Side-chain swaps in a minibinder for a YokE-like PH domain

A phenylalanine, set in a loop just after two prolines, was the landmark of the site on this target, a YokE-like PH domain-containing protein from Bacilli. The binder was a 74-residue miniprotein. Every structure and every effect on binding described here was a computer prediction, and none was measured.

Target sequence: MNKINVEITVIGEYSTFDGLVSEAEKLPKTSRNHYMKVLDLIKKEAKNEKFYYLSTGAFKGTTFGYLFFTDTKVILIEVKPPFGKLKTHVYEYKNYDEVDYDMTNALGITNNMIYFNKSGLFGSKKDRVTHISSPNFMEIYEFVKMYIK

Starting binder: SRDLPGFSDAEQAKIKAEAEKFYPDFKKEYKANGGDAEAALTIMYDKIMATGKYSPPEAYRMLKDFERMLEEEQ

In silico complex, binder last:
């Protein structure tokens, strides 16, 4: 399996938590304080995991969120607008048996989505991350797909 | 100057150009709210989203551009 640390981010290219903290410290005060809170939540969730892709998107099509992709999960940090309460959503790959995508453009708004699905005897589970903003969206989708099933 | 992941250089430049169009409104709200950037940013996010022209990441990116522009003036 090829691991690619290709993500070009606003705060730099990183595969480690400490690298992200170092770049966040260079941000303007308001952004720095906000991003440090995001990184505190990420540290609790990811611990020493490597980050392969960093992006942004939306929770359920409406609420902005930061996206962190590890080899075990996608972490979405939902941001109540504009710099309000943060909420962590975790999509562990092992909890799903199917992943799919969609790429739409409606009224000039691009919506790249990943769908996480689990079928079971007593119903199904469907989760999604929408409006994924990434020039390499298909690469991210293929990365996630490698770990589901 | 790049503080959000997931945008190419070209996308960031386009979003910045859109943010420049809204920046006068942001400064007006900033002054009207006694220099409270968070309050002004909240108002601007709602205004930008109400246009129906921008995704949540794009709108949020414009807010980051406002913060940078304001800091550069100070």
């Amino acid at each position: 399996m090829n691991k690619i640390n290709v993500e070009i981010t606003v705060i730099g290219e990183y595969s480690t938590f400490d690298g992200l903290v170092s770049e966040a410290e260079k941000l303007p005060k308001t952004s720095r304080n906000h991003y440090m809170k995001v990184l505190d939540l990420i540290k609790k969730e990811a611990k020493n995991e490597k980050f392969y892709y960093l992006s942004t998107g939306a929770f359920k099509g409406t609420t902005f969120g930061y996206l962190f992709f590890t080899d075990t999960k996608v972490i979405l940090i939902e941001v109540k607008p504009p710099f309000g309460k943060l909420k962590t959503h975790v999509y562990e790959y092992k909890n799903y048996d199917e992943v799919d995508y969609d790429m739409t453009n409606a009224l000039g708004i691009t919506n790249n989505m990943i769908y996480f699905n689990k079928s079971g005897l007593f119903g199904s589970k469907k989760d999604r991350v929408t409006h994924i903003s990434s020039p390499n969206f298909m690469e991210i989708y293929e990365f996630v797909k490698m770990y589901i099933k | 100057s790049r503080d959000l992941p997931g945008f190419s250089d070209a996308e960031q430049a386009k979003i910045k150009a859109e943010a420049e169009k809204f920046y006068p409104d942001f400064k007006k709200e900033y002054k009207a709210n006694g220099g409270d950037a968070e309050a002004a940013l909240t108002i601007m996010y709602d205004k930008i989203m109400a246009t129906g022209k921008y995704s949540p990441p794009e709108a949020y990116r414009m807010l980051k551009d406002f913060e940078r522009m304001l800091e550069e003036e100070q």

The binder's opening loop lay against target L27, L54 to T56 and S133. Its second helix met target P81, P82 and the landmark F83, while its third ran from target H131 and F64 to T30. Each mutant carried two swaps in the binder and was compared with the baseline, the best design up to that point.

E38→R with E71→N, compared with the starting baseline, was predicted to reduce affinity. Binder E38, in the second helix, had only grazed target P82, as E71 in the third had grazed target P28. The mutant could not be placed reliably, and those faint contacts did not explain the loss.

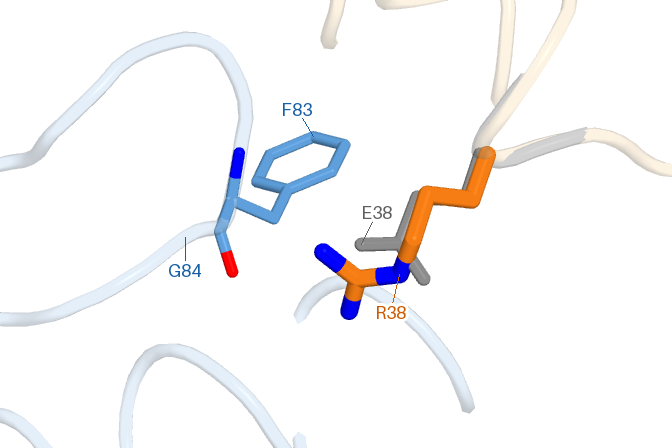
Binder E38→R overlaid on the earlier pose, with the old side chain in gray, the new one in orange, and target F83 and G84 in blue. Dashes in these pictures mark polar contacts in a single prediction; the description keeps to bonds found in a majority of the models.

Predicted binding after E38→R and P56→T was much weaker. At the start of the third helix, binder P56 had nestled against target A58, T62, F64 and H131. No dependable pose emerged, but the steeper fall than in the previous mutant suggested that threonine was a poor substitute for the rigid ring.

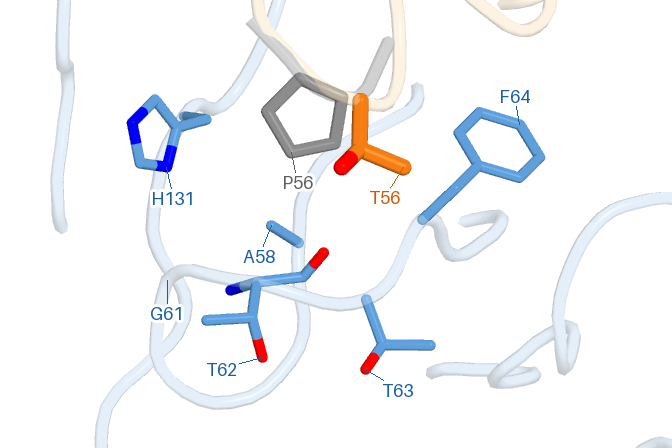
Binder P56→T overlaid on the earlier pose, near target A58, T62, F64 and H131.

Giving the binder G6→Y and Y45→M resulted in a large computed loss of binding. Loop residue G6 had skimmed target L54, S55 and S133, and Y45 in the second helix had rested on target P81. There may have been no room for a ring in place of glycine, though the mutant's position was too uncertain to tell.

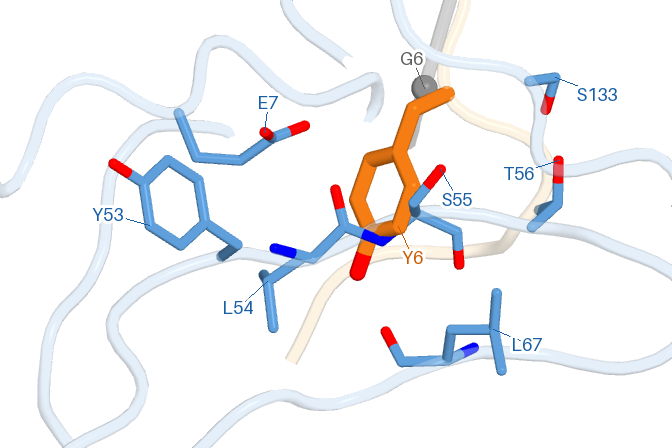
Binder G6→Y overlaid on the earlier pose, near target L54, S55 and S133.

The predicted effect of L41→R with L63→T was weaker binding. Binder L41, in the second helix, had leaned on target P82 and F83, with L63 in the third just reaching that proline. No trustworthy pose was found, but polar replacements plausibly suited this greasy loop less well. The starting design remained the baseline.

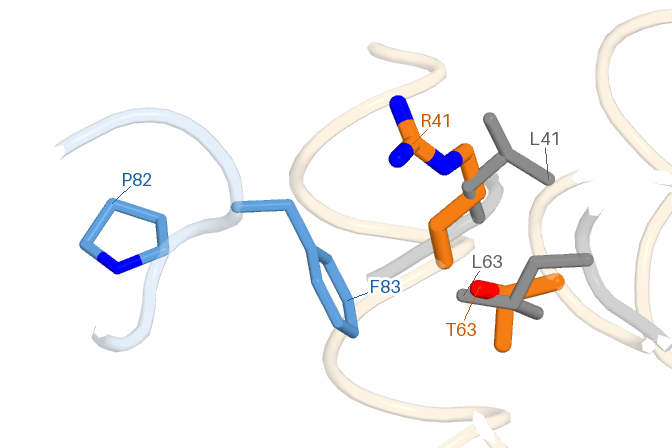
Binder L41→R and L63→T beside target P82 and F83.

R2→Q with K64→V was predicted to enhance affinity greatly. In the opening loop, R2 had hardly reached target I11, whereas Q2 settled on target T9. In the third helix, K64 had lain on target F83, whereas V64 met target L27 and P28, a nonpolar patch that probably suited valine. Binder L4 also gained target L27. Neither swap could be credited alone, and both entered the baseline.

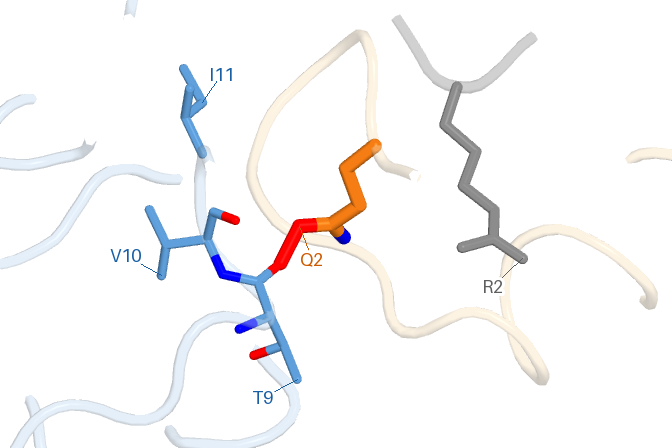
Binder R2→Q beside target T9, V10 and I11.

Modelled binding after F7→R and E71→D was weaker. Loop residue F7 had covered target S133, but arginine only brushed target P135. Binder E71 now lay on target P28 and hydrogen-bonded to the backbone of target K29, and aspartate, one carbon shorter, apparently could not span that gap.

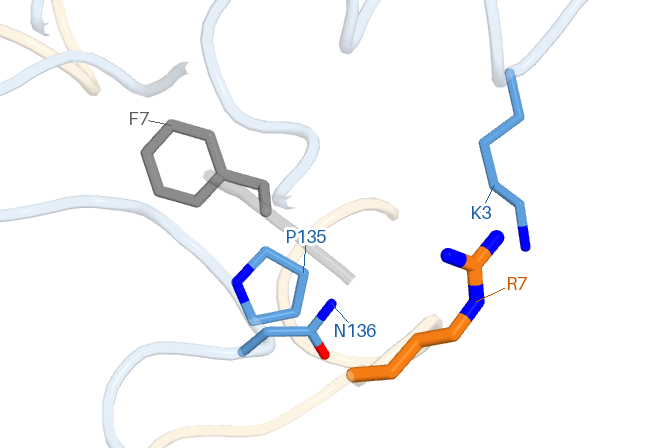
Binder F7→R near target K3, P135 and N136, with the old binder overlaid on the new pose.

Taking on Q2→S and V64→Y brought essentially no change in predicted binding. Serine gave up target T9, while tyrosine kept valine's partners, target L27 and P28. That patch seemed able to accept a ring as well as a small branched side chain. Neither swap was kept.

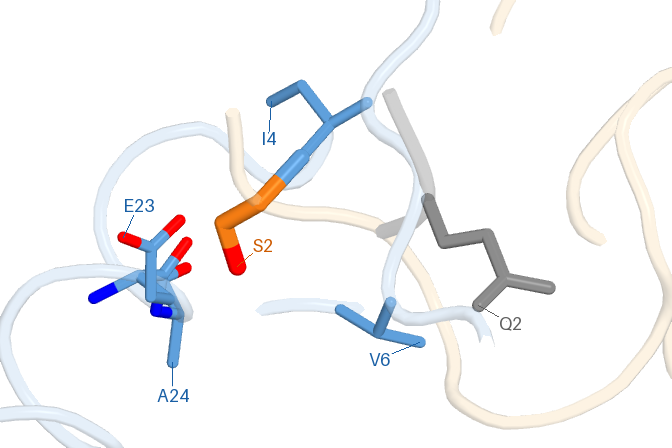
Binder Q2→S near target E23 and A24, with the old binder overlaid on the new pose.

The expected effect of Y60→L with E71→R was that binding weakened. In the third helix, Y60 had touched target F64, P82 and F83, with hydrogen bonds to target Y66 and the P82 backbone. Leucine kept only the packing against target F64 and P82. Binder R71 reversed a charge and bonded to the backbone of target K26 instead of K29, and the whole binder shifted.

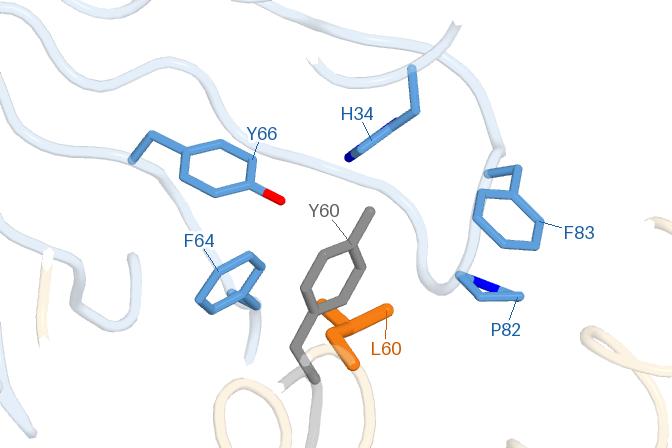
Binder Y60→L among target F64, Y66, P82 and F83.

S1→G with Y60→M was predicted to roughly preserve affinity, leaving the baseline unchanged. The binder's first residue had little contact to lose. Methionine kept the same partners as leucine had, target F64 and P82, so the tyrosine's hydrogen bonds appeared dispensable. The previous loss may instead have come from leucine's branched shape or from E71→R.

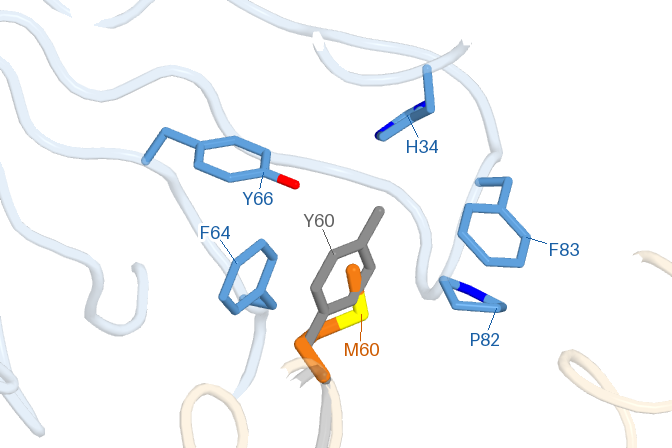
Binder Y60→M among target F64, Y66, P82 and F83.

Computed binding after F7→N and E67→W was far weaker. Third-helix E67 had hydrogen-bonded to both the side chain and the backbone of target T30. Tryptophan lay against target T30 and F83 but could not accept such bonds. Asparagine kept only a glancing contact with target S133, and the binder moved, perhaps because both anchors had loosened.

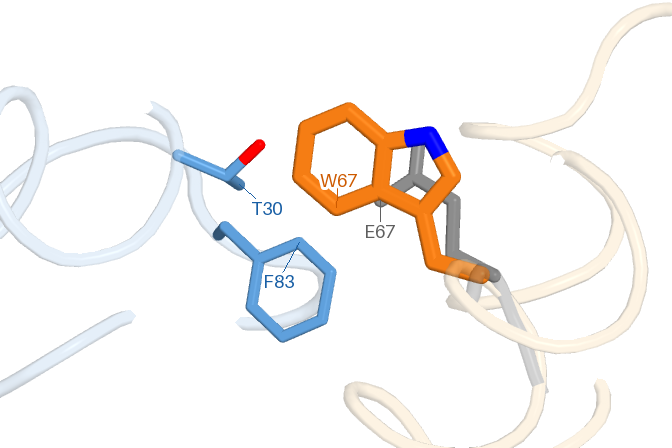
Binder E67→W near target T30 and F83, with the old binder overlaid on the new pose.

Introducing D3→I and E67→Q led to a predicted loss of binding. Loop residue D3 had touched target K26 and L27, while isoleucine met target E23, L27 and Y35. Binder Q67 bonded to target S31 instead of T30. Because glutamine matches glutamate in size, the missing charge may have mattered, although the isoleucine could have shared the blame.

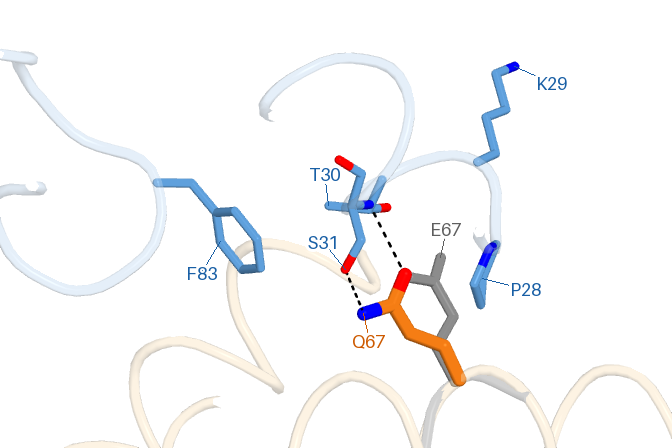
Binder E67→Q beside target P28, T30 and S31.

The modelled result of Q2→I with L4→I was weaker binding. Binder position 2 left target T9 for K26, and I4 scarcely reached target L27, where leucine had sat. Isoleucine branches close to the backbone, and adding it twice may have made the loop harder to fit.

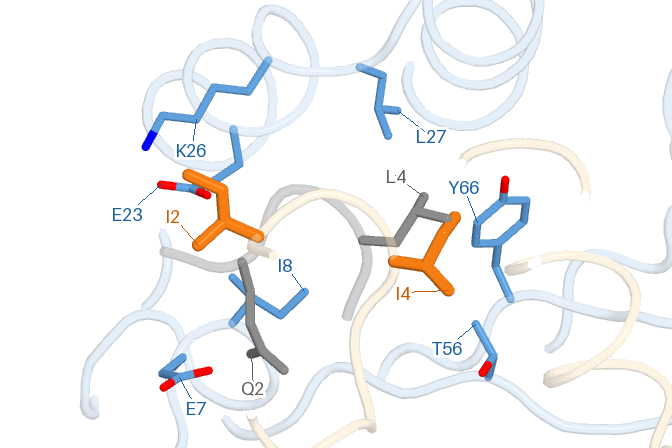
Binder Q2→I and L4→I near target K26, L27, T56 and Y66.

L4→W with V64→M, set against the baseline, was predicted to lower affinity. Tryptophan left target L27 for Y35 and Y66, and methionine held target L27 but lost P28. Binder D3 and P5 also shed contacts, suggesting that the bulky ring had disturbed the loop.

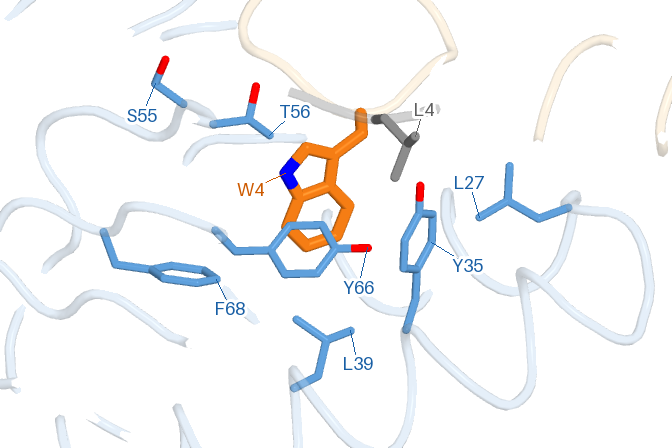
Binder L4→W among target L27, Y35 and Y66.

Predicted binding after D3→N and L4→I was about the same, and the baseline stood. Asparagine retained target K26 and L27 and added hydrogen bonds to target E23, while isoleucine lay on target L27 and Y66. This cast suspicion on Q2→I in the earlier pairing, unless asparagine was offsetting a cost here.

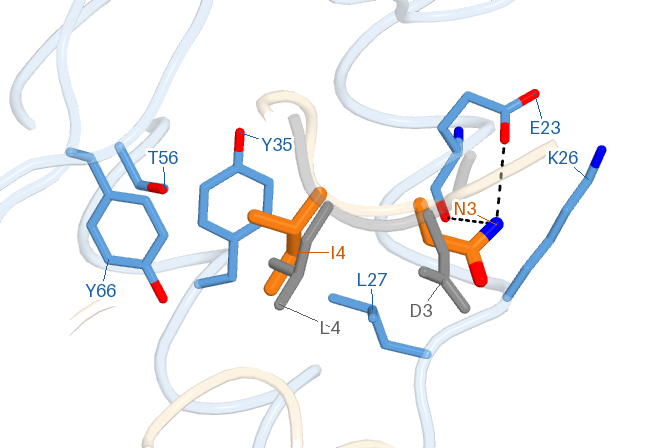
Binder D3→N and L4→I near target E23, K26, L27 and Y66.

Giving the binder P5→Y and P57→A resulted in a computed improvement in binding. Loop residue P5 had rested on target L54 and S55. Tyrosine lay against target T56 and Y66, and its backbone hydrogen-bonded to that threonine. In the third helix, alanine largely gave up proline's hold on target T56, G57 and F64, possibly making room for the tyrosine. Binder L4 gained target E23 and A24, and Q2 bonded to the backbone of target L54. Both swaps were carried forward.

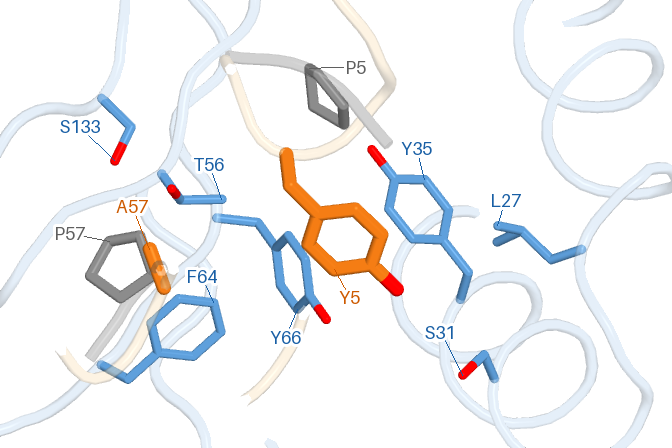
Binder P5→Y and P57→A near target T56, F64 and Y66.

The expected effect of L4→I with A37→S was that binding grew neither stronger nor weaker. Isoleucine kept leucine's contacts with target E23, A24, L27 and Y35 and added target Y14. In the second helix, serine only grazed target T30, as alanine had. The extra contact brought no evident benefit, and neither swap was adopted.

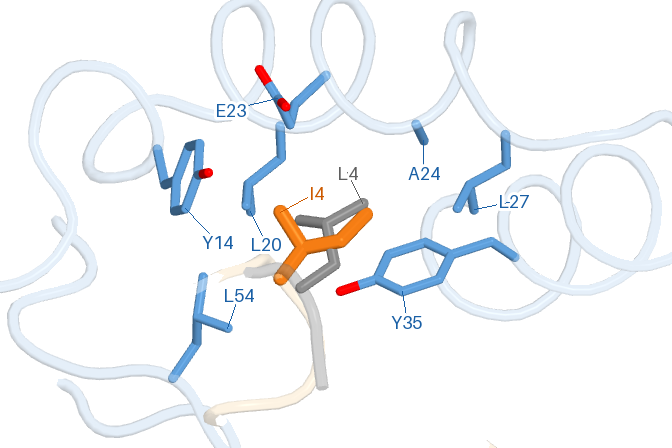
Binder L4→I among target Y14, E23, A24, L27 and Y35.

S55→D with E67→Y was predicted to reduce affinity sharply. Loop residue S55 had brushed target I109, whereas aspartate pressed on target H131. Tyrosine lay along target P28 to T30 without glutamate's hydrogen bonds. Every replacement of binder E67 had lost the bonds to target T30 and fared worse, which implicated them, though each came with a second swap.

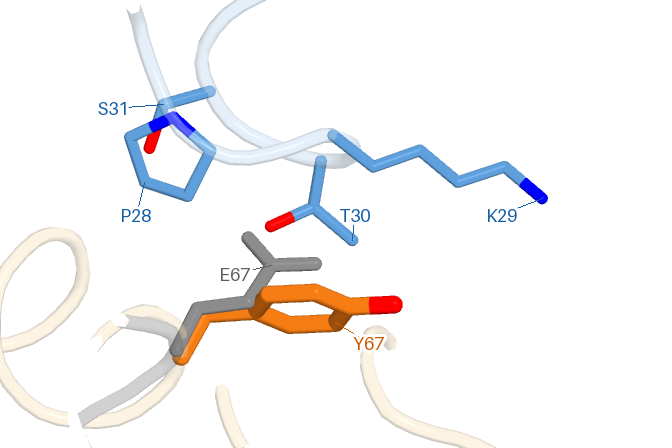
Binder E67→Y beside target P28, K29, T30 and S31.

The best design overall carried R2→Q, P5→Y, P57→A and K64→V. It was predicted to bind far better than the start, with a confidently modelled interface.

Final binder: SQDLYGFSDAEQAKIKAEAEKFYPDFKKEYKANGGDAEAALTIMYDKIMATGKYSPAEAYRMLVDFERMLEEEQ

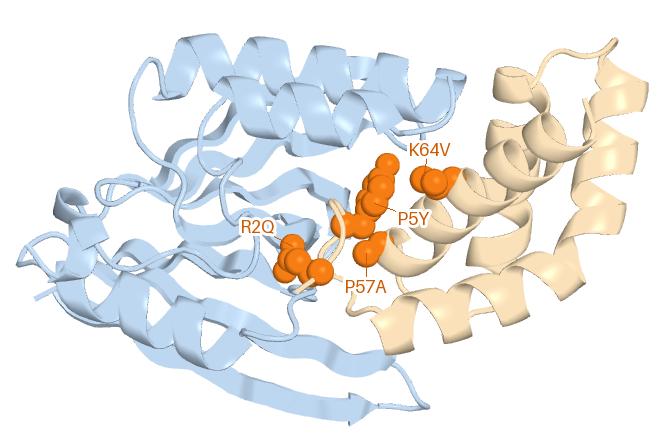
The final complex, with the target in pale blue, the binder in pale orange and the side chains that differ from the start as orange spheres.

The predictions favored an opening loop fitted closely to the target. That meant a neutral polar residue at binder position 2, leucine or isoleucine at 4 against target L27 and Y35, and tyrosine at 5 on target T56 and Y66, paired with alanine at 57. Binder G6 supplied a backbone hydrogen bond to target S134, and F7 covered target S133.

On the binder's helices, they favored nonpolar surfaces at 41, 45 and 63 around target P81 to F83, proline at 56 and tyrosine or methionine at 60 against target F64, and valine or tyrosine at 64 on target L27 and P28. Glutamate was preferred at 67, bonded to target T30, and also at 38 and 71. The changes to avoid, all inferred from paired swaps, were bulky rings at binder positions 4 and 6, polar replacements at 7, 41, 56 and 63, and any loss of those glutamates, especially E67.